The binder, a nanobody, covers a surface of cellular retinoic acid-binding protein 1 formed by a helical stretch and two neighboring turns with their flanking strands. Every structure and binding effect here is computed, and none has been tested experimentally.

Target sequence: MVHADDEIRARLKRSVTLAAGRSFLHGGPAFPHAATMAFNGTWKVDRSENYEKFMEKMGVNMVKRKLAAHDNLKITIEQTGDNFQVKEHSNFRNIEIKFTLGVTFDYSLADGTELTGAWTMEGDTLKGDFTRKDNGKQLTTVRTLQGDELTQSYSYEGVEAKRIFKRS

Starting binder: EVQLVESGGGLVQPGGSLTLSCAASGFTDTNAVMAWYRQAPGKKRELVAAISFDGEIYYMDSVKGRFTISRDNAKNSVYLQMNSLRAEDTAVYYCARVGYEPSGPTSWGQGTLVTVSS

Predicted complex (target, then binder):
């Protein structure tokens, strides 16, 4: 009788991670985390749209733009709560980036451009709002998921570009 | 502190072959993009070929199918195999390390002269 009426046991069936007590155990915040956890994994660039024009607008040198046409960028995303660890492997460099959602941090692009800004989660969308330290101009980048594809969009000074990744 | 030393230039007949070599030293990682440029008398220096540390390659159109860039990361060396040479390939050839700067390479070797002539 007492065990059979346990609404908590129905909730435990919905909690796919660790059940930790009699409080409401839905894995943290009151809102879903599916989009924030769904980015985890290794992603390899599959195709790009307008990326060379974007790089030129950003001031990327010609040698690197020419090599980026054969881009094999791979990113590994590991999210724990609001904390991200992102490893990037590209034709230009291998780096590791750590950030916390909503917390301003500094980041250097491969061409040496210094940025300051933050990533935030807006619904299912991971949005990066950055300012270039050298000229004060805004760079916006957005990560979204659809199936096995991650789309990273860029907007800078009227130029928009995309890189589409597949889970690898 | 980056040092680049080219070698392998010389006089060659049209249709001939040469291998240029570039020995690199003075940097702490092997994750560099390396490039070959050339400059003919009275002309601007132009990008001939580039290779990433992962082995991705670019060639200028006029050398595709004739030139091959390669690298040996263990020796910190980059090579340019030049086949089917033409008079228009006559130039001083420069090895360059491509850093993060928007203007492109800031480190250059002294150059090696390639002369294609009968």
């Amino acid at each position: 009788m007492v065990h059979a009426d346990d609404e908590i046991r129905a909730r435990l069936k919905r909690s796919v991670t660790l059940a930790a007590g009699r409080s409401f155990l839905h894995g943290g915040p009151a809102f879903p985390h599916a989009a924030t956890m769904a980015f985890n994994g290794t992603w390899k660039v599959d195709r790009s749209e307008n990326y060379e024009k974007f790089m030129e607008k950003m001031g990327v040198n010609m040698v690197k733009r020419k090599l980026a046409a054969h881009d094999n960028l791979k990113i590994t995303i590991e999210q724990t709560g609001d904390n991200f660890q992102v490893k990037e492997h590209s034709n230009f460099r291998n780096i590791e980036i750590k950030f916390t959602l909503g917390v301003t941090f500094d980041y250097s692009l491969a061409d040496g451009t210094e940025l300051t800004g933050a990533w935030t989660m807006e619904g299912d969308t991971l949005k990066g709002d950055f300012t270039r330290k050298d000229n004060g101009k805004q760079l916006t980048t957005v990560r979204t998921l659809q199936g096995d594809e991650l789309t990273q969009s860029y907007s800078y000074e009227g130029v928009e570009a995309k890189r589409i990744f597949k889970r690898s | 502190e980056v040092q680049l030393v080219e070698s392998g230039g010389g006089l060659v007949q049209p249709g001939g072959s040469l291998t240029l070599s570039c020995a690199a030293s003075g940097f702490t990682d092997t994750n560099a993009v390396m490039a070959w440029y050339r400059q003919a008398p009275g002309k601007k220096r132009e990008l001939v070929a580039a290779i990433s540390f992962d082995g991705e390659i670019y060639y200028m159109d006029s050398v595709k199918g004739r030139f091959t860039i390669s690298r040996d990361n263990a020796k910190n060396s980059v090579y340019l195999q030049m086949n089917s040479l033409r008079a228009e390939d006559t130039a001083v050839y420069y090895c360059a390390r491509v850093g993060y700067e928007p203007s492109g390479p800031t480190s250059w070797g002294q150059g090696t002269l390639v002369t294609v002539s009968s």

Numbering runs sequentially along each chain rather than by an antibody scheme. Substitutions are always in the binder, each made on the best design so far.

## Variant 1: P102H

P102 in CDR3 rests against target G59. P102H, applied to the starting design, yields a looser predicted binder. The histidine cannot be placed reliably, so contacts do not explain the loss. One possibility is that the loop depends on proline's rigidity. P102 stays.

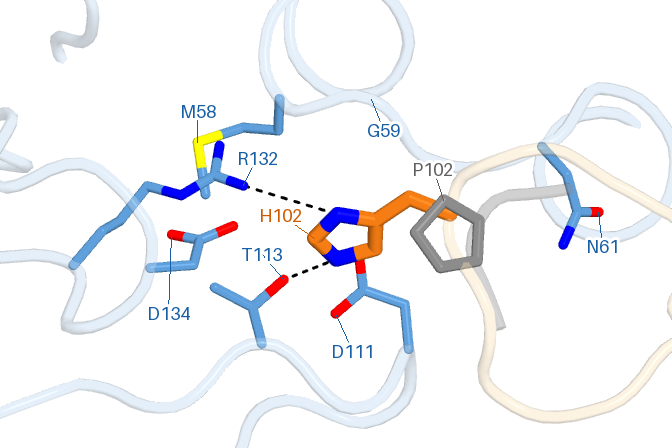
P102H, with the old side chain in gray, the new one in orange, and target residues including G59, N61 and D111 in blue. Throughout, dashed lines are the polar contacts of just the one model drawn; the text goes by what most predictions agree on, which may be fewer bonds.

## Variant 2: F53T

F53 in CDR2 lies across target N91, F92, R93 and N94. Checked in silico, F53T looks like a wash. Threonine hydrogen-bonds to the backbone of target N91, while binder Y37 reaches target V63 and binder E56 bonds to target N72. These gains may offset the lost aromatic packing. F53 is retained.

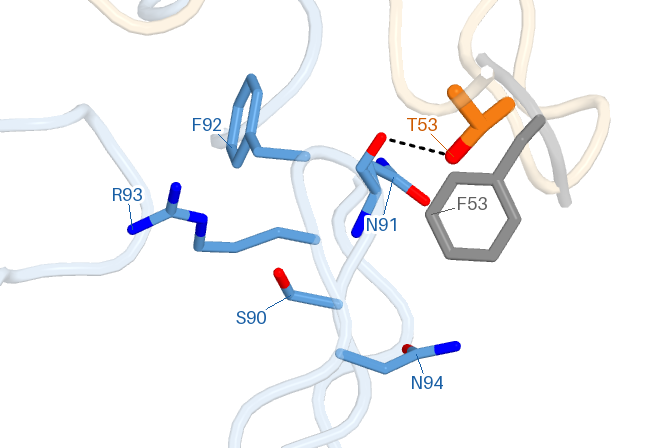
F53T beside target S90 through N94.

## Variant 3: D54T

D54 in CDR2 only grazes target N72, S90 and N91. D54T leaves predicted binding as is. Threonine merely brushes target N91, and binder Y37 gains contact with target V63. Removing the charge seems to count for little when the replacement hardly engages the surface. The starting design stands.

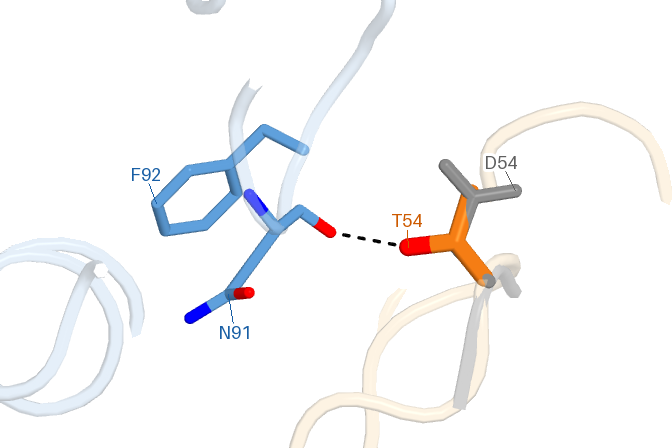
D54T near target N91 and F92, with the old binder laid onto the new pose.

## Variant 4: S103M

S103 in CDR3 makes marginal contact with target N61. Relative to the starting design, S103M makes the modeled interaction much weaker. No dependable pose emerges for the methionine, leaving the cause open, though a long nonpolar side chain may be hard to accommodate here. Serine stays.

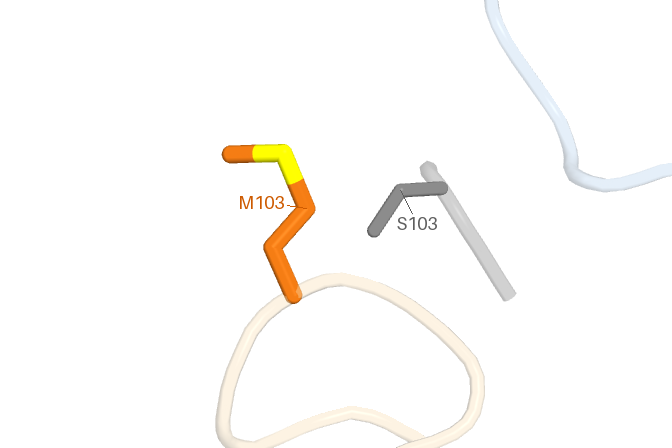
S103M, with the variant laid onto the earlier design's pose.

## Variant 5: E56G

E56 in CDR2 sits against target H70 and N91. With E56G, the binder is predicted to outperform the starting design. Glycine only skims target L67 and N91, so new packing does not explain the gain. It may spare the cost of partly burying a charge, or let the backbone relax. E56G is carried forward.

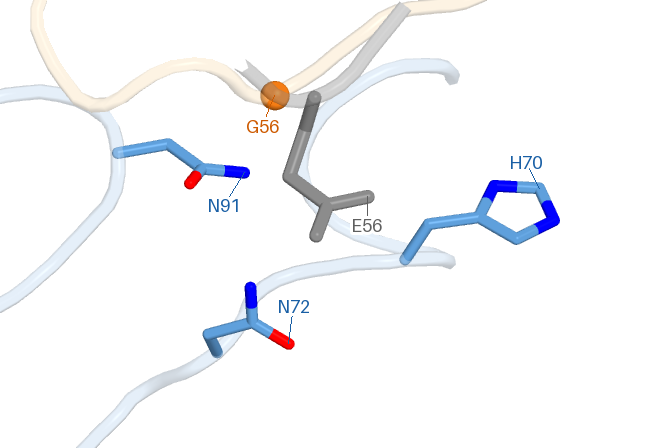
E56G beside target H70, N72 and N91.

## Variant 6: V33I

V33 in CDR1 touches L67 on the target helix. According to the structural model, V33I leaves binding unaffected. Isoleucine reaches target K64 and F92 as well as L67. The backbones of binder E101 and S103 gain hydrogen bonds to target K64 and N61, respectively, and binder P102 meets target G112. The extra contacts bring no evident benefit, and V33 stays.

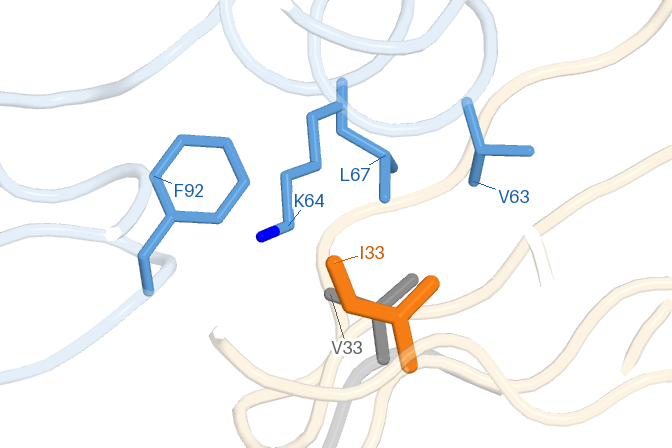
V33I among target V63, K64, L67 and F92.

## Variant 7: D54I

In the best design so far, D54 lightly brushes target S90, N91 and N94. D54I yields a tighter predicted binder. Isoleucine nestles against target N91, F92 and R93, while binder Y58 picks up target H70 and binder V98 picks up target N61. A larger nonpolar side chain probably covers this turn as aspartate and threonine do not, although the threonine variant lacks E56G. D54I is carried forward.

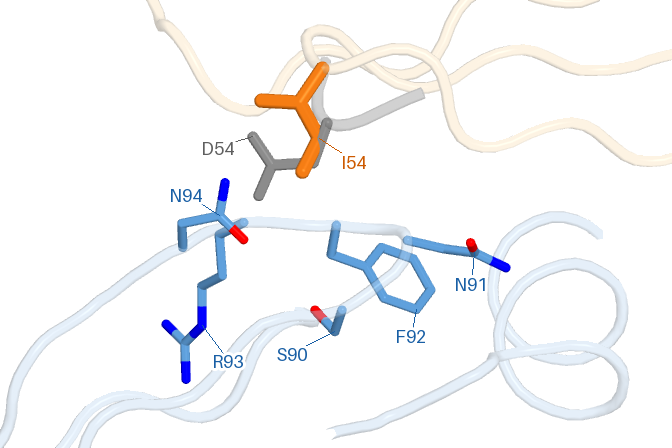
D54I beside target S90 through N94, with the old binder laid onto the new pose.

## Variant 8: V33I

With I54 in place, V33 still contacts target L67. Checked in silico on this background, V33I again looks like a wash. Isoleucine adds target K64 and F92, and the binder's G99 backbone bonds to target N61, but binder V98 loses target N61 and K64. Packing appears to be redistributed rather than improved. Valine remains.

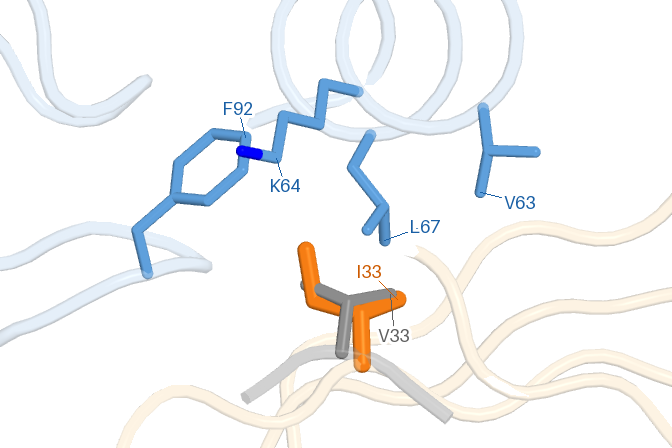
V33I with target V63, K64, L67 and F92.

## Variant 9: S52I

S52 in CDR2 hydrogen-bonds to the backbone of target N91. S52I weakens predicted binding. Isoleucine leans on target F92 but has no hydroxyl, and the nonpolar contact apparently fails to repay the lost bond. S52 is kept.

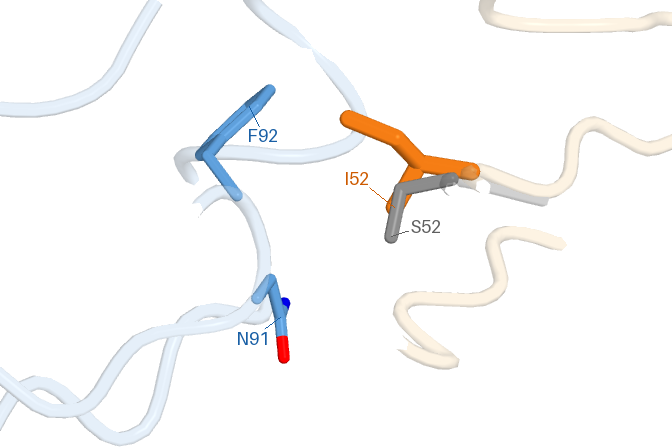
S52I next to target N91 and F92.

## Variant 10: V98Y

V98 in CDR3 fits against target N61, V63 and K64. Relative to the best design so far, V98Y makes the modeled interaction weaker. Tyrosine keeps target V63 and K64, but the pose shifts. Binder L47 loses target M62, target F92 exchanges binder I54 for V33, and binder S52 trades its bond to the target N91 backbone for other contacts with that residue. The ring is probably too bulky, so V98 stays.

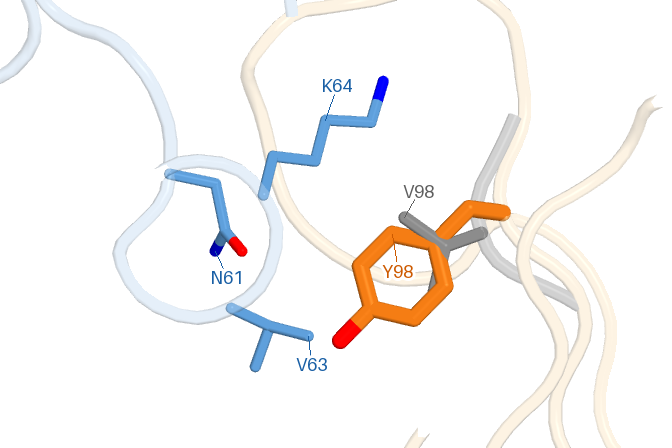
V98Y near target N61, V63 and K64, with the old binder laid onto the new pose.

## Variant 11: G99P

G99 in CDR3 hydrogen-bonds through its backbone to target K64. With G99P, the binder is expected to outperform the best design so far. Proline preserves that bond, and the binder's Y100 backbone also bonds to target K64. Binder Y37 meets target M62, and binder P102 meets target G112. Replacing flexible glycine with proline plausibly holds the loop in a shape suited to binding. G99P is carried forward.

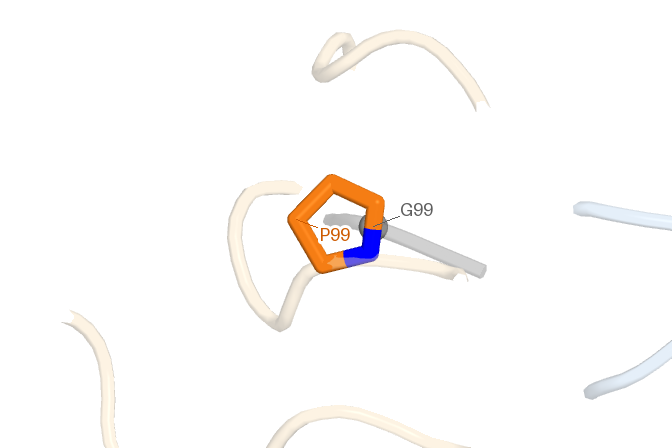
G99P, with the old binder laid onto the new pose.

## Variant 12: P102K

P102 now lies against target G112. According to the structural model, P102K sharply decreases binding. Lysine makes a backbone hydrogen bond to target K64 but gives up the G112 contact. Lost ring packing and a floppier loop are likely causes, and a positive charge near target K64 may add to the cost. P102 stays.

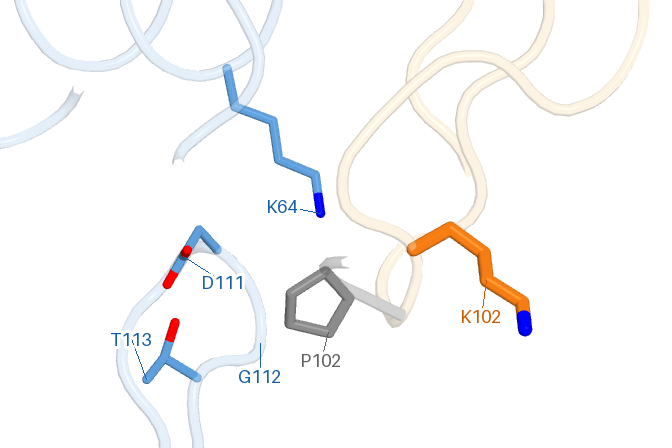
P102K among target K64, D111, G112 and T113.

## Variant 13: F53H

F53 has no persistent target contact in the best design so far. F53H yields a binder predicted to be about equivalent. Histidine only grazes target F92. Together with the threonine result, this suggests that the interface depends little on this side chain. F53 is retained.

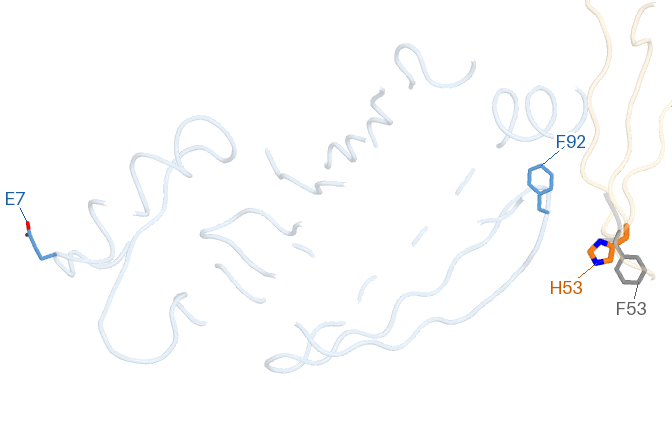
F53H with target E7 and F92.

## Variant 14: P102T

P102T replaces the proline that touches target G112 with a small polar residue. Checked in silico, it looks like a major downgrade. The threonine backbone bonds to target N61 and binder Y100 gains target D111, but binder V98 loses target N61 and binder P99 loses its bond to target K64. Since histidine, lysine and threonine all fare worse, proline's constraint on the loop is probably what matters. P102 stays.

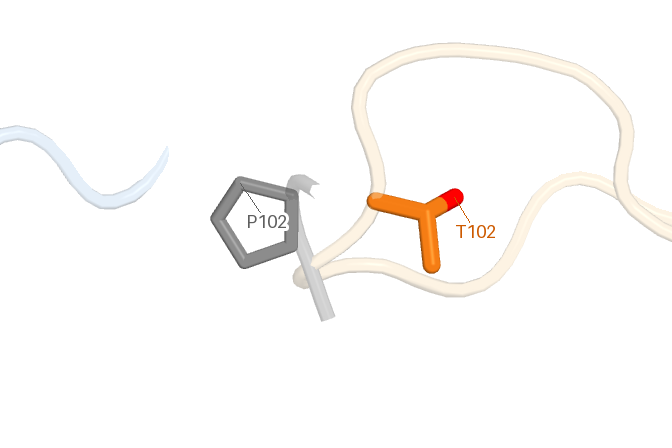
P102T, with the old binder laid onto the new pose.

## Variant 15: I54G

I54 covers target N91, F92 and R93. I54G weakens computed binding. Glycine forms a backbone-to-backbone hydrogen bond with target N91, and binder S52 gains contact with target F92. Neither seems to replace the lost packing, which supports a need for nonpolar bulk at this position. I54 is kept.

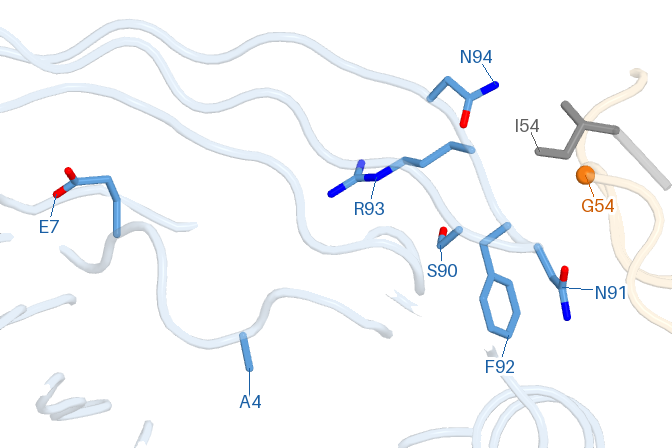
I54G near target A4, E7 and S90 through N94.

## The resulting design

The best design overall is variant 11, carrying D54I/E56G/G99P. It is predicted to bind far better than the start, and its interface is modeled with confidence.

Final binder: EVQLVESGGGLVQPGGSLTLSCAASGFTDTNAVMAWYRQAPGKKRELVAAISFIGGIYYMDSVKGRFTISRDNAKNSVYLQMNSLRAEDTAVYYCARVPYEPSGPTSWGQGTLVTVSS

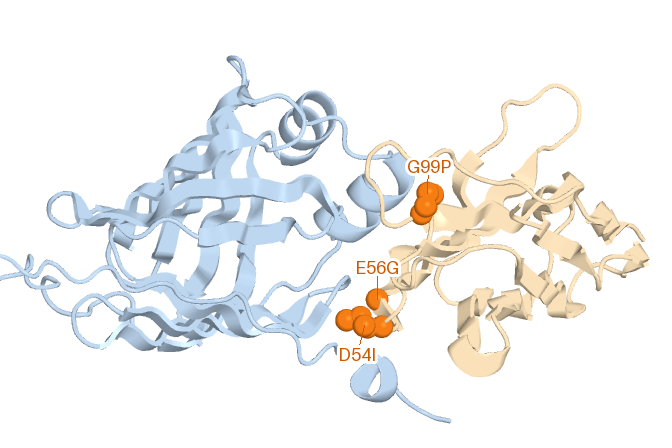
The final complex, with the target in pale blue, the binder in pale orange, and side chains that differ from the start as orange spheres.

## What this target wants

At the target turn from N91 to R93, the predictions favor a sizable nonpolar side chain at binder position 54, a small hydrogen-bonding serine at 52, and glycine over glutamate at 56. Placement matters: isoleucine is favored at 54 but disfavored at 52. Binder position 53 tolerates threonine or histidine.

Along the target helix, binder V33, Y37, L47, A50, Y58 and V98 supply the modeled packing against target M62, V63, K64, K66, L67 and H70. Only two of these positions are varied: 33 accepts valine or isoleucine, while 98 prefers compact valine to tyrosine.

In CDR3, the predictions favor prolines at 99 and 102, with the backbone of 99 and 100 bonding to target K64, and Y100 and P102 resting on target G112. They argue most strongly against lysine or threonine at 102 and methionine at 103. Added contacts alone are a poor guide, since the favored design appears to depend as much on loop shape and side-chain fit.